# Shaping an antibody Fv against SpoVG

The surface this antibody covers on the putative septation protein SpoVG, from a Clostridiales bacterium, consists of strands with exposed hydrophobic side chains, bordered by charged loops and one side of a helix.

Target: MVITDVKVRRINSDSKMKAVVSITIDDMFVVHDIKIIDGINGLFVAMPSRKIGDSDYRDIAHPINSETRSYLQEVIFKAYQEQIAADQEAAEQVDVADEAL

Starting binder: VH: EVQLVESGGGLVQPDGSLRLSCAVSGYIYGSRYNYNWIRQAPGKGLEWVASVNAYGKSNYNPSVKGRITISRDDSKNTFYLQMNSLRAEDTAVYYCARTYYGDDPTTFDVWGQGTLVTVSS VL: DIQLTQSPSSLSASVGDRVTITCRASQSLIHSGSNELNWYQQKPGKAPKLLIYAASSLYSGVPSRFSGSGSGTDFTLTISSLQPEDFATYYCQQSRSLPFTFGQGTKVEIK

Here is the predicted structure of the unmutated complex.
Amino acid sequence: MVITDVKVRRINSDSKMKAVVSITIDDMFVVHDIKIIDGINGLFVAMPSRKIGDSDYRDIAHPINSETRSYLQEVIFKAYQEQIAADQEAAEQVDVADEAL
Amino acid sequence: EVQLVESGGGLVQPDGSLRLSCAVSGYIYGSRYNYNWIRQAPGKGLEWVASVNAYGKSNYNPSVKGRITISRDDSKNTFYLQMNSLRAEDTAVYYCARTYYGDDPTTFDVWGQGTLVTVSS
Amino acid sequence: DIQLTQSPSSLSASVGDRVTITCRASQSLIHSGSNELNWYQQKPGKAPKLLIYAASSLYSGVPSRFSGSGSGTDFTLTISSLQPEDFATYYCQQSRSLPFTFGQGTKVEIK
């Protein structure tokens, strides 16, 4: 299993939910609505989930072994950090362009 | 229905070691759930001891620093508390409890019934 | 660490009385516009049960005679009409920062 694309769709730097992410597996399968959450133990990846009962949520799609779980988190966090850096560079370039005009 | 069952409590001598288990039954996969150990000395209040998230990231109360390790075994749906260098003040009922991380504030929404650890001289 | 101080430490009341328990935090419990304060009930020999979360939200299955209020550092648990089954110890708990901490508890006894 290879994650062949990661799209970071939303970044909410001021909330517990930092981003909404989609991954593409083997160029064949997409998982939407993955979230990066700032929990009390640090950032973690929340898989898409459904509500089963009051305060009971279950993941719809998830890794089933520790190796895959670590791989998924590493790839998603890397894409998240790259997206933050790219957004910061884009904002700085807009500010400079405005001043030059 | 998620249920938590603690085991492994008992009588232990000072400087001894003990491993507590928290067996999780029902649906247990949840990337948003942390599992915690909380203890209560006889006639006293509640003290949070440790937590571990779905990715194995752990945190500890400074009061138990260096003596306690929380871990999880996904193949057995079980969480552990390894306690070393036990002292009289570690005598307590030890609860396993679940927290949920989401948009809502963090709570301990599911608790086990507890297991008693007695450290006697 | 965030200290939580409950008042009173114990009280006696009659069935039907209105009971009020306070919890004061050593620093604000607000995070992202929400109060990270919860209330639990514990009966002797039993695990705690969640009553109130986010200072004022009633947990599922909890009777409506229980309510919570307050914000920031000062919080209140109210039992509007005390029932015999409400004999218990009540704890506030903060989840704003690690370590998670609990108040010292308030024992409610029925006369």
């Amino acid at each position: 299993m290879v994650i062949t694309d990661v799209k970071v769709r939303r970044i909410n730097s001021d909330s517990k939910m930092k981003a909404v992410v989609s991954i593409t597996i083997d160029d064949m399968f997409v998982v939407h609505d993955i979230k990066i959450i700032d929990g009390i133990n640090g950032l973690f990846v929340a898989m898409p989930s459904r509500k089963i009962g009051d305060s009971d949520y279950r993941d719809i799609a998830h890794p089933i072994n520790s190796e895959t779980r670590s791989y998924l988190q590493e790839v998603i966090f890397k894409a998240y950090q790259e997206q933050i850096a790219a957004d910061q560079e884009a904002a700085e370039q807009v500010d400079v362009a405005d001043e030059a005009l | 229905e998620v249920q938590l069952v603690e085991s492994g409590g008992g009588l232990v001598q000072p400087d001894g070691s003990l491993r507590l288990s928290c067996a999780v039954s029902g649906y247990i996969y949840g990337s948003r759930y942390n599992y915690n150990w909380i203890r209560q000395a006889p006639g006293k209040g509640l003290e949070w001891v440790a937590s571990v998230n779905a990715y194995g990231k752990s945190n500890y109360n400074p009061s138990v620093k260096g003596r306690i390790t929380i871990s999880r075994d996904d193949s057995k749906n079980t969480f552990y508390l390894q306690m070393n260098s036990l002292r009289a003040e570690d005598t307590a009922v030890y609860y396993c409890a679940r927290t949920y991380y989401g948009d809502d504030p963090t709570t301990f929404d599911v608790w086990g019934q507890g297991t008693l650890v007695t450290v006697s001289s | 660490d965030i200290q939580l101080t409950q008042s009173p430490s114990s009280l006696s009341a009659s069935v039907g009385d209105r009971v009020t328990i306070t919890c004061r935090a050593s620093q604000s419990l607000i995070h992202s516009g929400s109060n990270e304060l919860n209330w639990y009930q514990q009966k002797p020999g039993k695990a705690p049960k969640l009553l109130i979360y986010a200072a004022s939200s009633l947990y599922s299955g909890v009777p409506s005679r229980f309510s919570g209020s307050g914000s920031g550092t000062d919080f209140t648990l109210t039992i509007s009409s005390l029932q015999p089954e409400d004999f218990a110890t009540y704890y506030c708990q903060q989840s704003r920062s690690l370590p998670f901490t609990f108040g010292q508890g308030t024992k409610v006894e029925i006369k």

Binder residues are marked VH or VL, and unmarked residues belong to the target. Numbering is sequential along each chain. All structures and outcomes here are computed predictions, not experimental results.

## VH G to A at position 30, VL S to N at position 60

VH G30 grazes D59, and VL S60 hydrogen-bonds to D54. Together, the substitutions do not appreciably alter predicted affinity. VL N60 keeps the bond and VH A30 makes only glancing contact, so little changes chemically. The starting design stays.

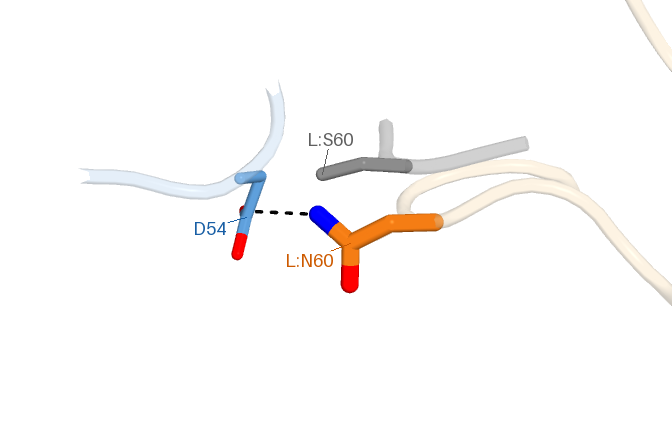
VL S to N at position 60 beside D54, with the old side chain gray, the new one orange and the target blue. Each close-up shows one of several predicted models, with close polar atoms joined by dashes; the text goes by what most predictions agree on, which may be fewer bonds.

## VH Y to M at position 33, VH Y to I at position 55

VH Y33 hydrogen-bonds to the backbone of S55 and Y57, while VH Y55 lies against F44, V45, R69 and Q73. Replacing both weakens predicted binding, and the pair is dropped. No reliable pose emerges, so contacts cannot explain the loss.

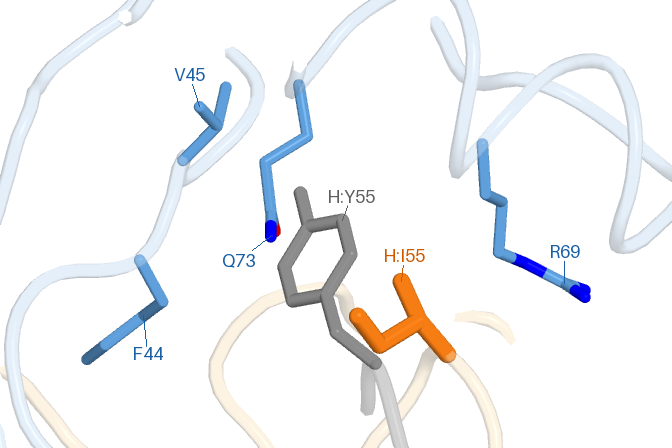
VH Y to I at position 55, with F44, V45, R69 and Q73.

## VH Y to L at position 27, VL S to I at position 32

VH Y27 rests on R58 and bonds to the D59 backbone. VL S32 skims D14, S15 and K16. What these substitutions do to modelled binding is leave it much as it is. Leucine retains the R58 contact without the bond, and isoleucine meets S15 and K16, perhaps an even trade. Neither is kept.

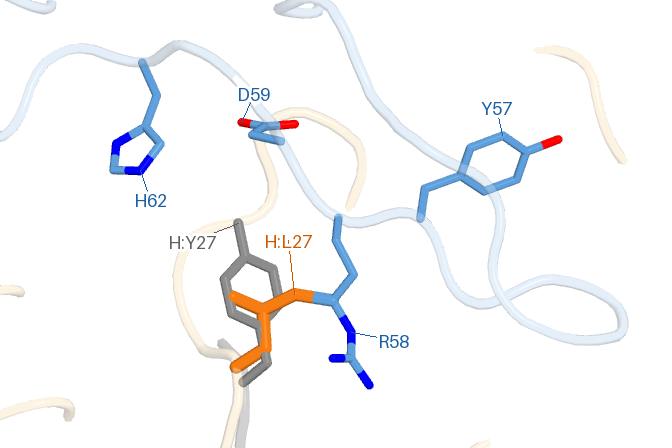
VH Y to L at position 27, near R58 and D59.

## VH Y to I at position 101, VL S to A at position 95

VH Y101 covers G39, I40 and F44, while VL S95 brushes I40. With these substitutions, predicted affinity rises, making this the best design so far.

VH I101 keeps only the F44 contact, but VH Y29 reaches I64, and hydrogen bonds link VH R32 to S49 and VH D104 to K16. Removing the bulky ring may let neighboring loops settle, though neither substitution is tested alone.

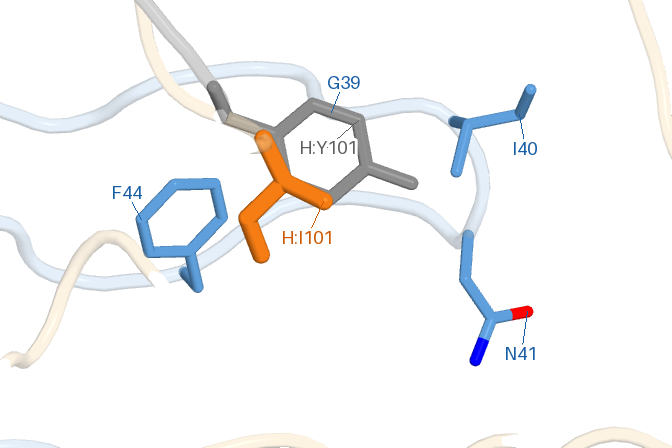
VH Y to I at position 101, near G39, I40 and F44.

## VH Y to W at position 33, VH G to L at position 102

VH Y33 bonds to the backbone of S55 and Y57, and VH G102 lightly touches K16, I37 and F44. Versus the best design so far, this variant is probably a far weaker binder, and it is discarded. The larger side chains may crowd the interface, but there is no dependable pose to check.

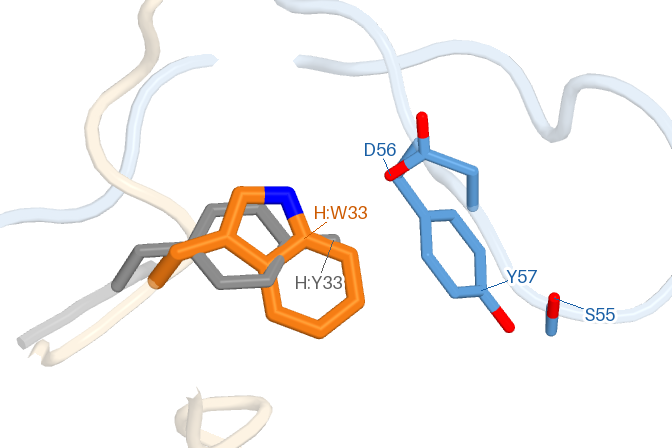
VH Y to W at position 33, with S55, D56 and Y57.

## VH Y to Q at position 55, VH P to G at position 105

VH Y55 spans F44, V45, R69 and Q73, while VH P105 grazes K16. Carrying both substitutions, the binder is predicted to bind better, and both go forward.

VH Q55 merely brushes Q73, and VH G105 still grazes K16. Elsewhere, the contacts with I64 and S49 disappear, while VH R32 meets I37, VH R98 bonds to the S55 backbone and VL H31 bonds to D38. Less bulk and a more flexible loop may permit this rearrangement.

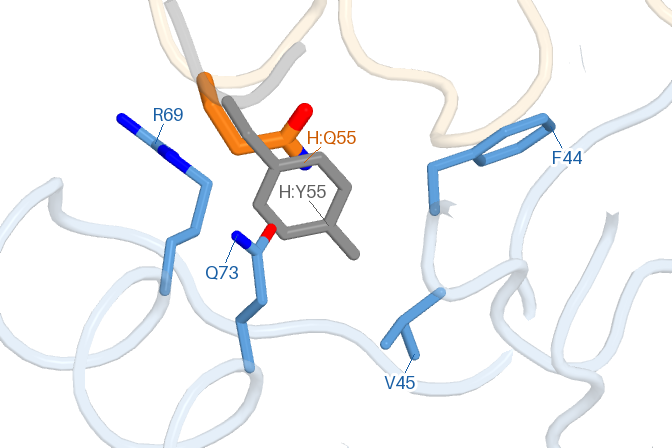
VH Y to Q at position 55, with F44, V45, R69 and Q73.

## VH Y to L at position 29, VL G to R at position 33

At this stage VH Y29 only skims R69, as VL G33 does D14. The substitutions decrease predicted affinity and are dropped. VL R33 lies against D14, but VL S32 loses its bonds to K16 and D38, and VH D103 its salt bridge to K35. These losses may outweigh the new contact.

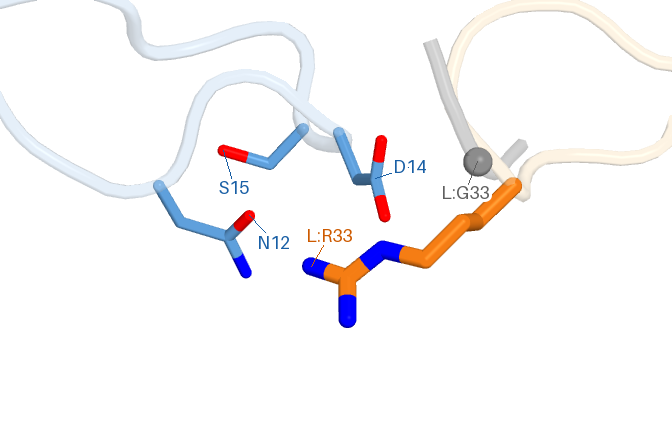
VL G to R at position 33, with N12, D14 and S15.

## VH S to I at position 31, VH R to L at position 98

VH S31 hydrogen-bonds to D59 and the M47 backbone. VH R98 forms a salt bridge with D56 and bonds to the S55 backbone. Replacing them greatly weakens predicted binding, so both are restored. VH I31 sits against F44 and A46, while VH L98 finds no lasting partner. Hydrocarbon side chains cannot supply the lost polar bonds, which likely explains the drop.

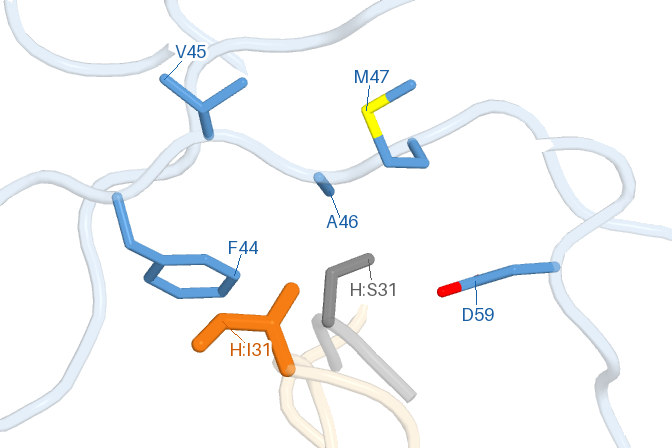
VH S to I at position 31, near F44, A46, M47 and D59.

## VH A to I at position 54, VH I to D at position 101

VH A54 just reaches R69, and VH I101 leans on F44. What this pair does to predicted binding is strengthen it, giving a new best design so far.

VH I54 rests against R69, and VH D101 still contacts F44. VH I28 gains D56 and R58, and VH Y29 pairs its backbone with that of D59, although some contact with S55 and Y57 is lost. Fuller packing on the helix and a better seated CDR-H1 loop may both contribute.

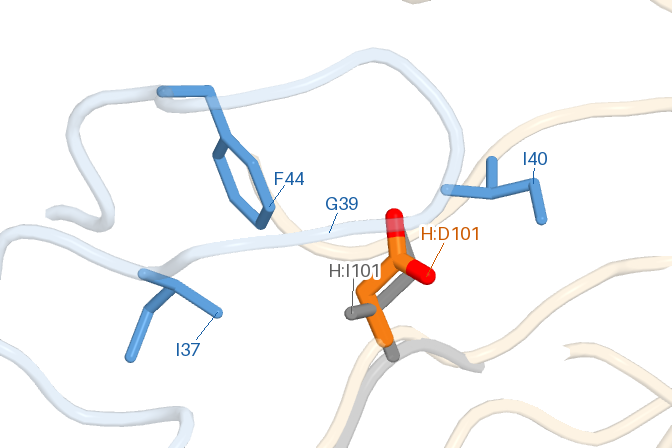
VH I to D at position 101, with I37, G39, I40 and F44.

## VH R to Y at position 32, VH Y to R at position 100

VH R32 covers I37, F44 and A46, close to the like charge of K35. VH Y100 lies on Y57. With these substitutions, predicted affinity falls, and neither is kept. VH Y32 covers the same patch, but VH R100 trades the Y57 contact for a bond to the S55 backbone. Losing that aromatic ring is a plausible cause.

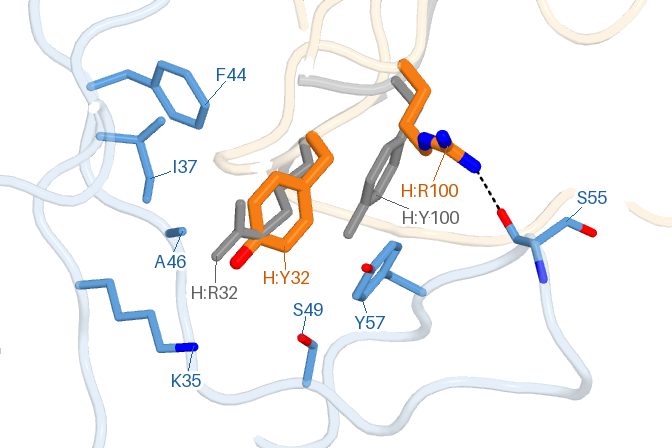
VH R to Y at position 32 and Y to R at position 100, near K35, F44 and Y57.

## VH Y to P at position 29, VH Y to I at position 100

VH Y29 now touches H62 and bonds to R69 and the backbones of D59 and P63. VH Y100 contacts Y57. Versus the best design so far, this variant probably binds far more weakly, and it is set aside. Proline loses steady contact, plausibly because it lacks both the aromatic ring and a backbone NH. Isoleucine only grazes S55 and Y57.

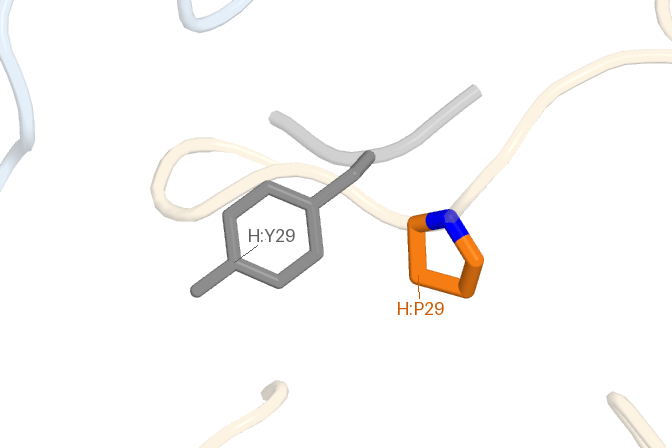
VH Y to P at position 29, with the old binder overlaid on the new pose.

## VH R to Y at position 32, VH N to Q at position 34

VH R32 sits on the hydrophobic patch, while VH N34 has no steady partner. Carrying both substitutions, the binder is expected to bind like the best design so far, which stays. VH Y32 adds Y57 and VH Q34 bonds to N41, but VH Q55 loses contacts with S66 and R69. Gains and losses may cancel.

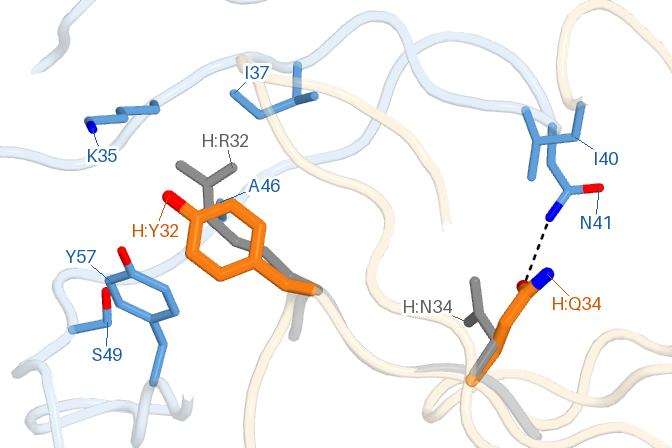
VH R to Y at position 32 and N to Q at position 34, near I37, N41 and Y57.

## VH R to Y at position 32, VL S to T at position 34

VH R32 touches I37, F44 and A46, and VL S34 touches K16. The substitutions leave predicted affinity about the same and are not kept. Both preserve those contacts, with tyrosine again adding Y57. Two neutral designs containing VH Y32 suggest that its earlier partner, VH R100, was the costly one.

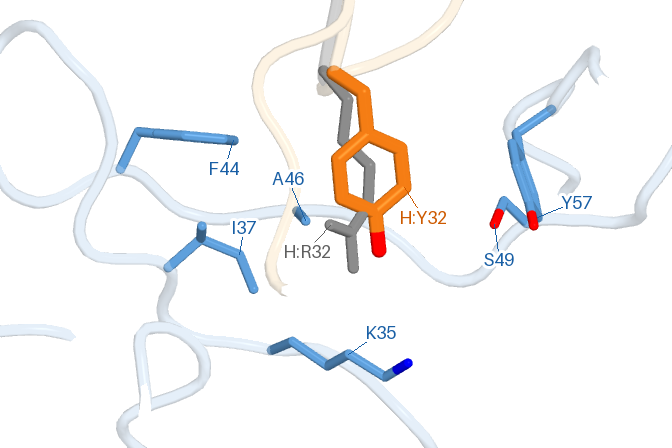
VH R to Y at position 32, near I37, F44, A46 and Y57.

## VH Y to S at position 100, VL S to G at position 32

VH Y100 rests on Y57. VL S32 now pairs its backbone with S15 and K16 and hydrogen-bonds to K18 and D38. Shrinking both greatly weakens modelled binding, and the design is dropped. VH S100 bonds to the S55 backbone, VL G32 loses steady contact, and the pose shifts, costing VH Y29 its hold on D59. The original pair may help fix the binder's orientation.

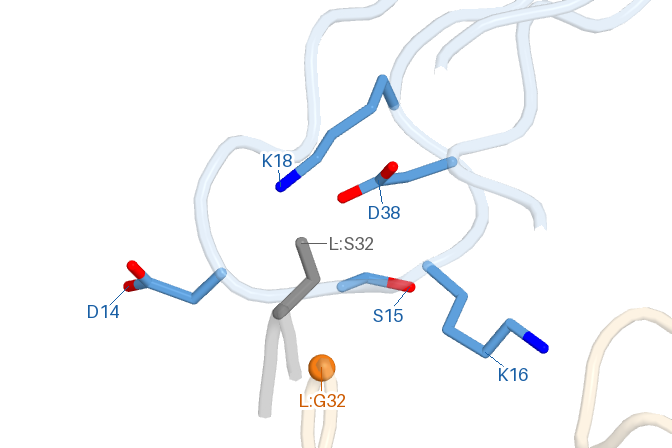
VL S to G at position 32, near S15, K16, K18 and D38.

## VH Y to F at position 33, VL S to F at position 32

VH Y33 bonds to the Y57 backbone, and VL S32 to S15, K16, K18 and D38. What these substitutions do to predicted binding is weaken it sharply, so neither goes forward. VH F33 only brushes S55 through Y57, and VL F32 lies on D14 through K16 without hydrogen bonds. Each substitution removes a hydroxyl, for which packing apparently cannot compensate.

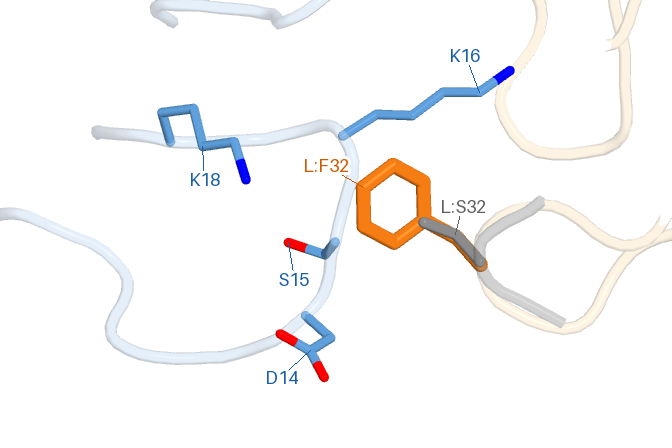
VL S to F at position 32 near D14, S15, K16 and K18, with the old binder overlaid on the new pose.

## VH Y to G at position 29, VH Y to R at position 100

VH Y29 engages D59, H62, P63 and R69, while VH Y100 meets Y57. With these substitutions, computed affinity falls, and both tyrosines are restored. VH R100 touches Y57 this time and bonds to the S55 backbone, but VH G29 holds nothing steadily. The lost VH Y29 contacts probably contribute.

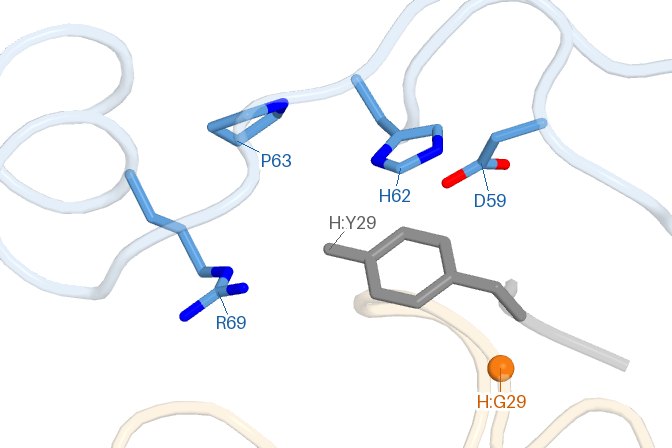
VH Y to G at position 29, with D59, H62, P63 and R69.

## VH Y to R at position 29, VL R to L at position 96

VH Y29 bridges D59, H62, P63 and R69, whereas VL R96 just skims I40. Versus the best design so far, this variant is probably the weaker binder, and it is discarded. VL L96 still skims I40, but VH R29 only grazes D59, I64 and R69. A long, positive side chain seems unable to reproduce the tyrosine's fit.

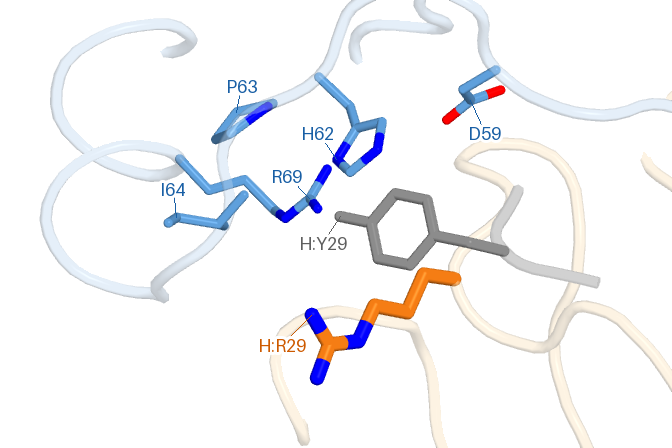
VH Y to R at position 29, near D59, H62, I64 and R69.

## VH D to E at position 103, VL R to K at position 96

VH D103 touches M17 and forms a salt bridge with K35, while VL R96 brushes I40. Carrying both substitutions, the binder is predicted to bind like the best design so far, which stays. Both residues keep their charges and contacts, likely explaining the tie.

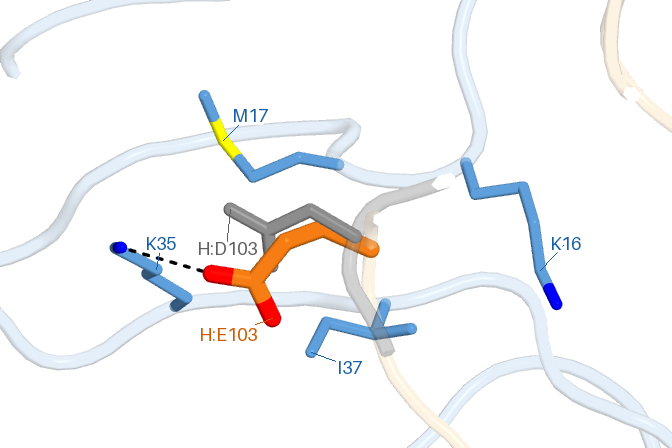
VH D to E at position 103, near M17 and K35.

## The overall best design

The best design carries VH A to I at position 54, Y to Q at position 55, Y to D at position 101 and P to G at position 105, plus VL S to A at position 95. It is predicted to bind far better than the start.

Final binder: VH: EVQLVESGGGLVQPDGSLRLSCAVSGYIYGSRYNYNWIRQAPGKGLEWVASVNIQGKSNYNPSVKGRITISRDDSKNTFYLQMNSLRAEDTAVYYCARTYDGDDGTTFDVWGQGTLVTVSS VL: DIQLTQSPSSLSASVGDRVTITCRASQSLIHSGSNELNWYQQKPGKAPKLLIYAASSLYSGVPSRFSGSGSGTDFTLTISSLQPEDFATYYCQQARSLPFTFGQGTKVEIK

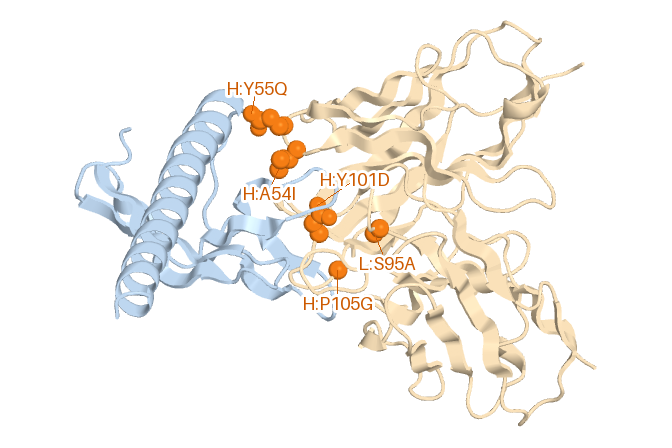
The final complex, with the target pale blue, the binder pale orange and side chains that differ from the start as orange spheres.

## What this target wants from a binder

Because substitutions come in pairs, preferences at single positions are inferences. The predictions favor tyrosines at VH 29, reaching from D59 to R69, and at VH 33 and VH 100, holding Y57. They favor small hydrogen-bonding serines at VH 31 and VL 32, and complementary charges: VH R98 opposite D56, and either acid at VH 103 opposite K35.

The patch of I37, F44 and A46 accepts arginine or tyrosine at VH 32. Predicted gains accompany isoleucine at VH 54 and glutamine at VH 55 against the helix, a side chain smaller than tyrosine at VH 101, and glycine at VH 105.

The predictions disfavor replacing the three key tyrosines, exchanging established polar networks for hydrophobic bulk, and enlarging VH 33 and VH 102 together.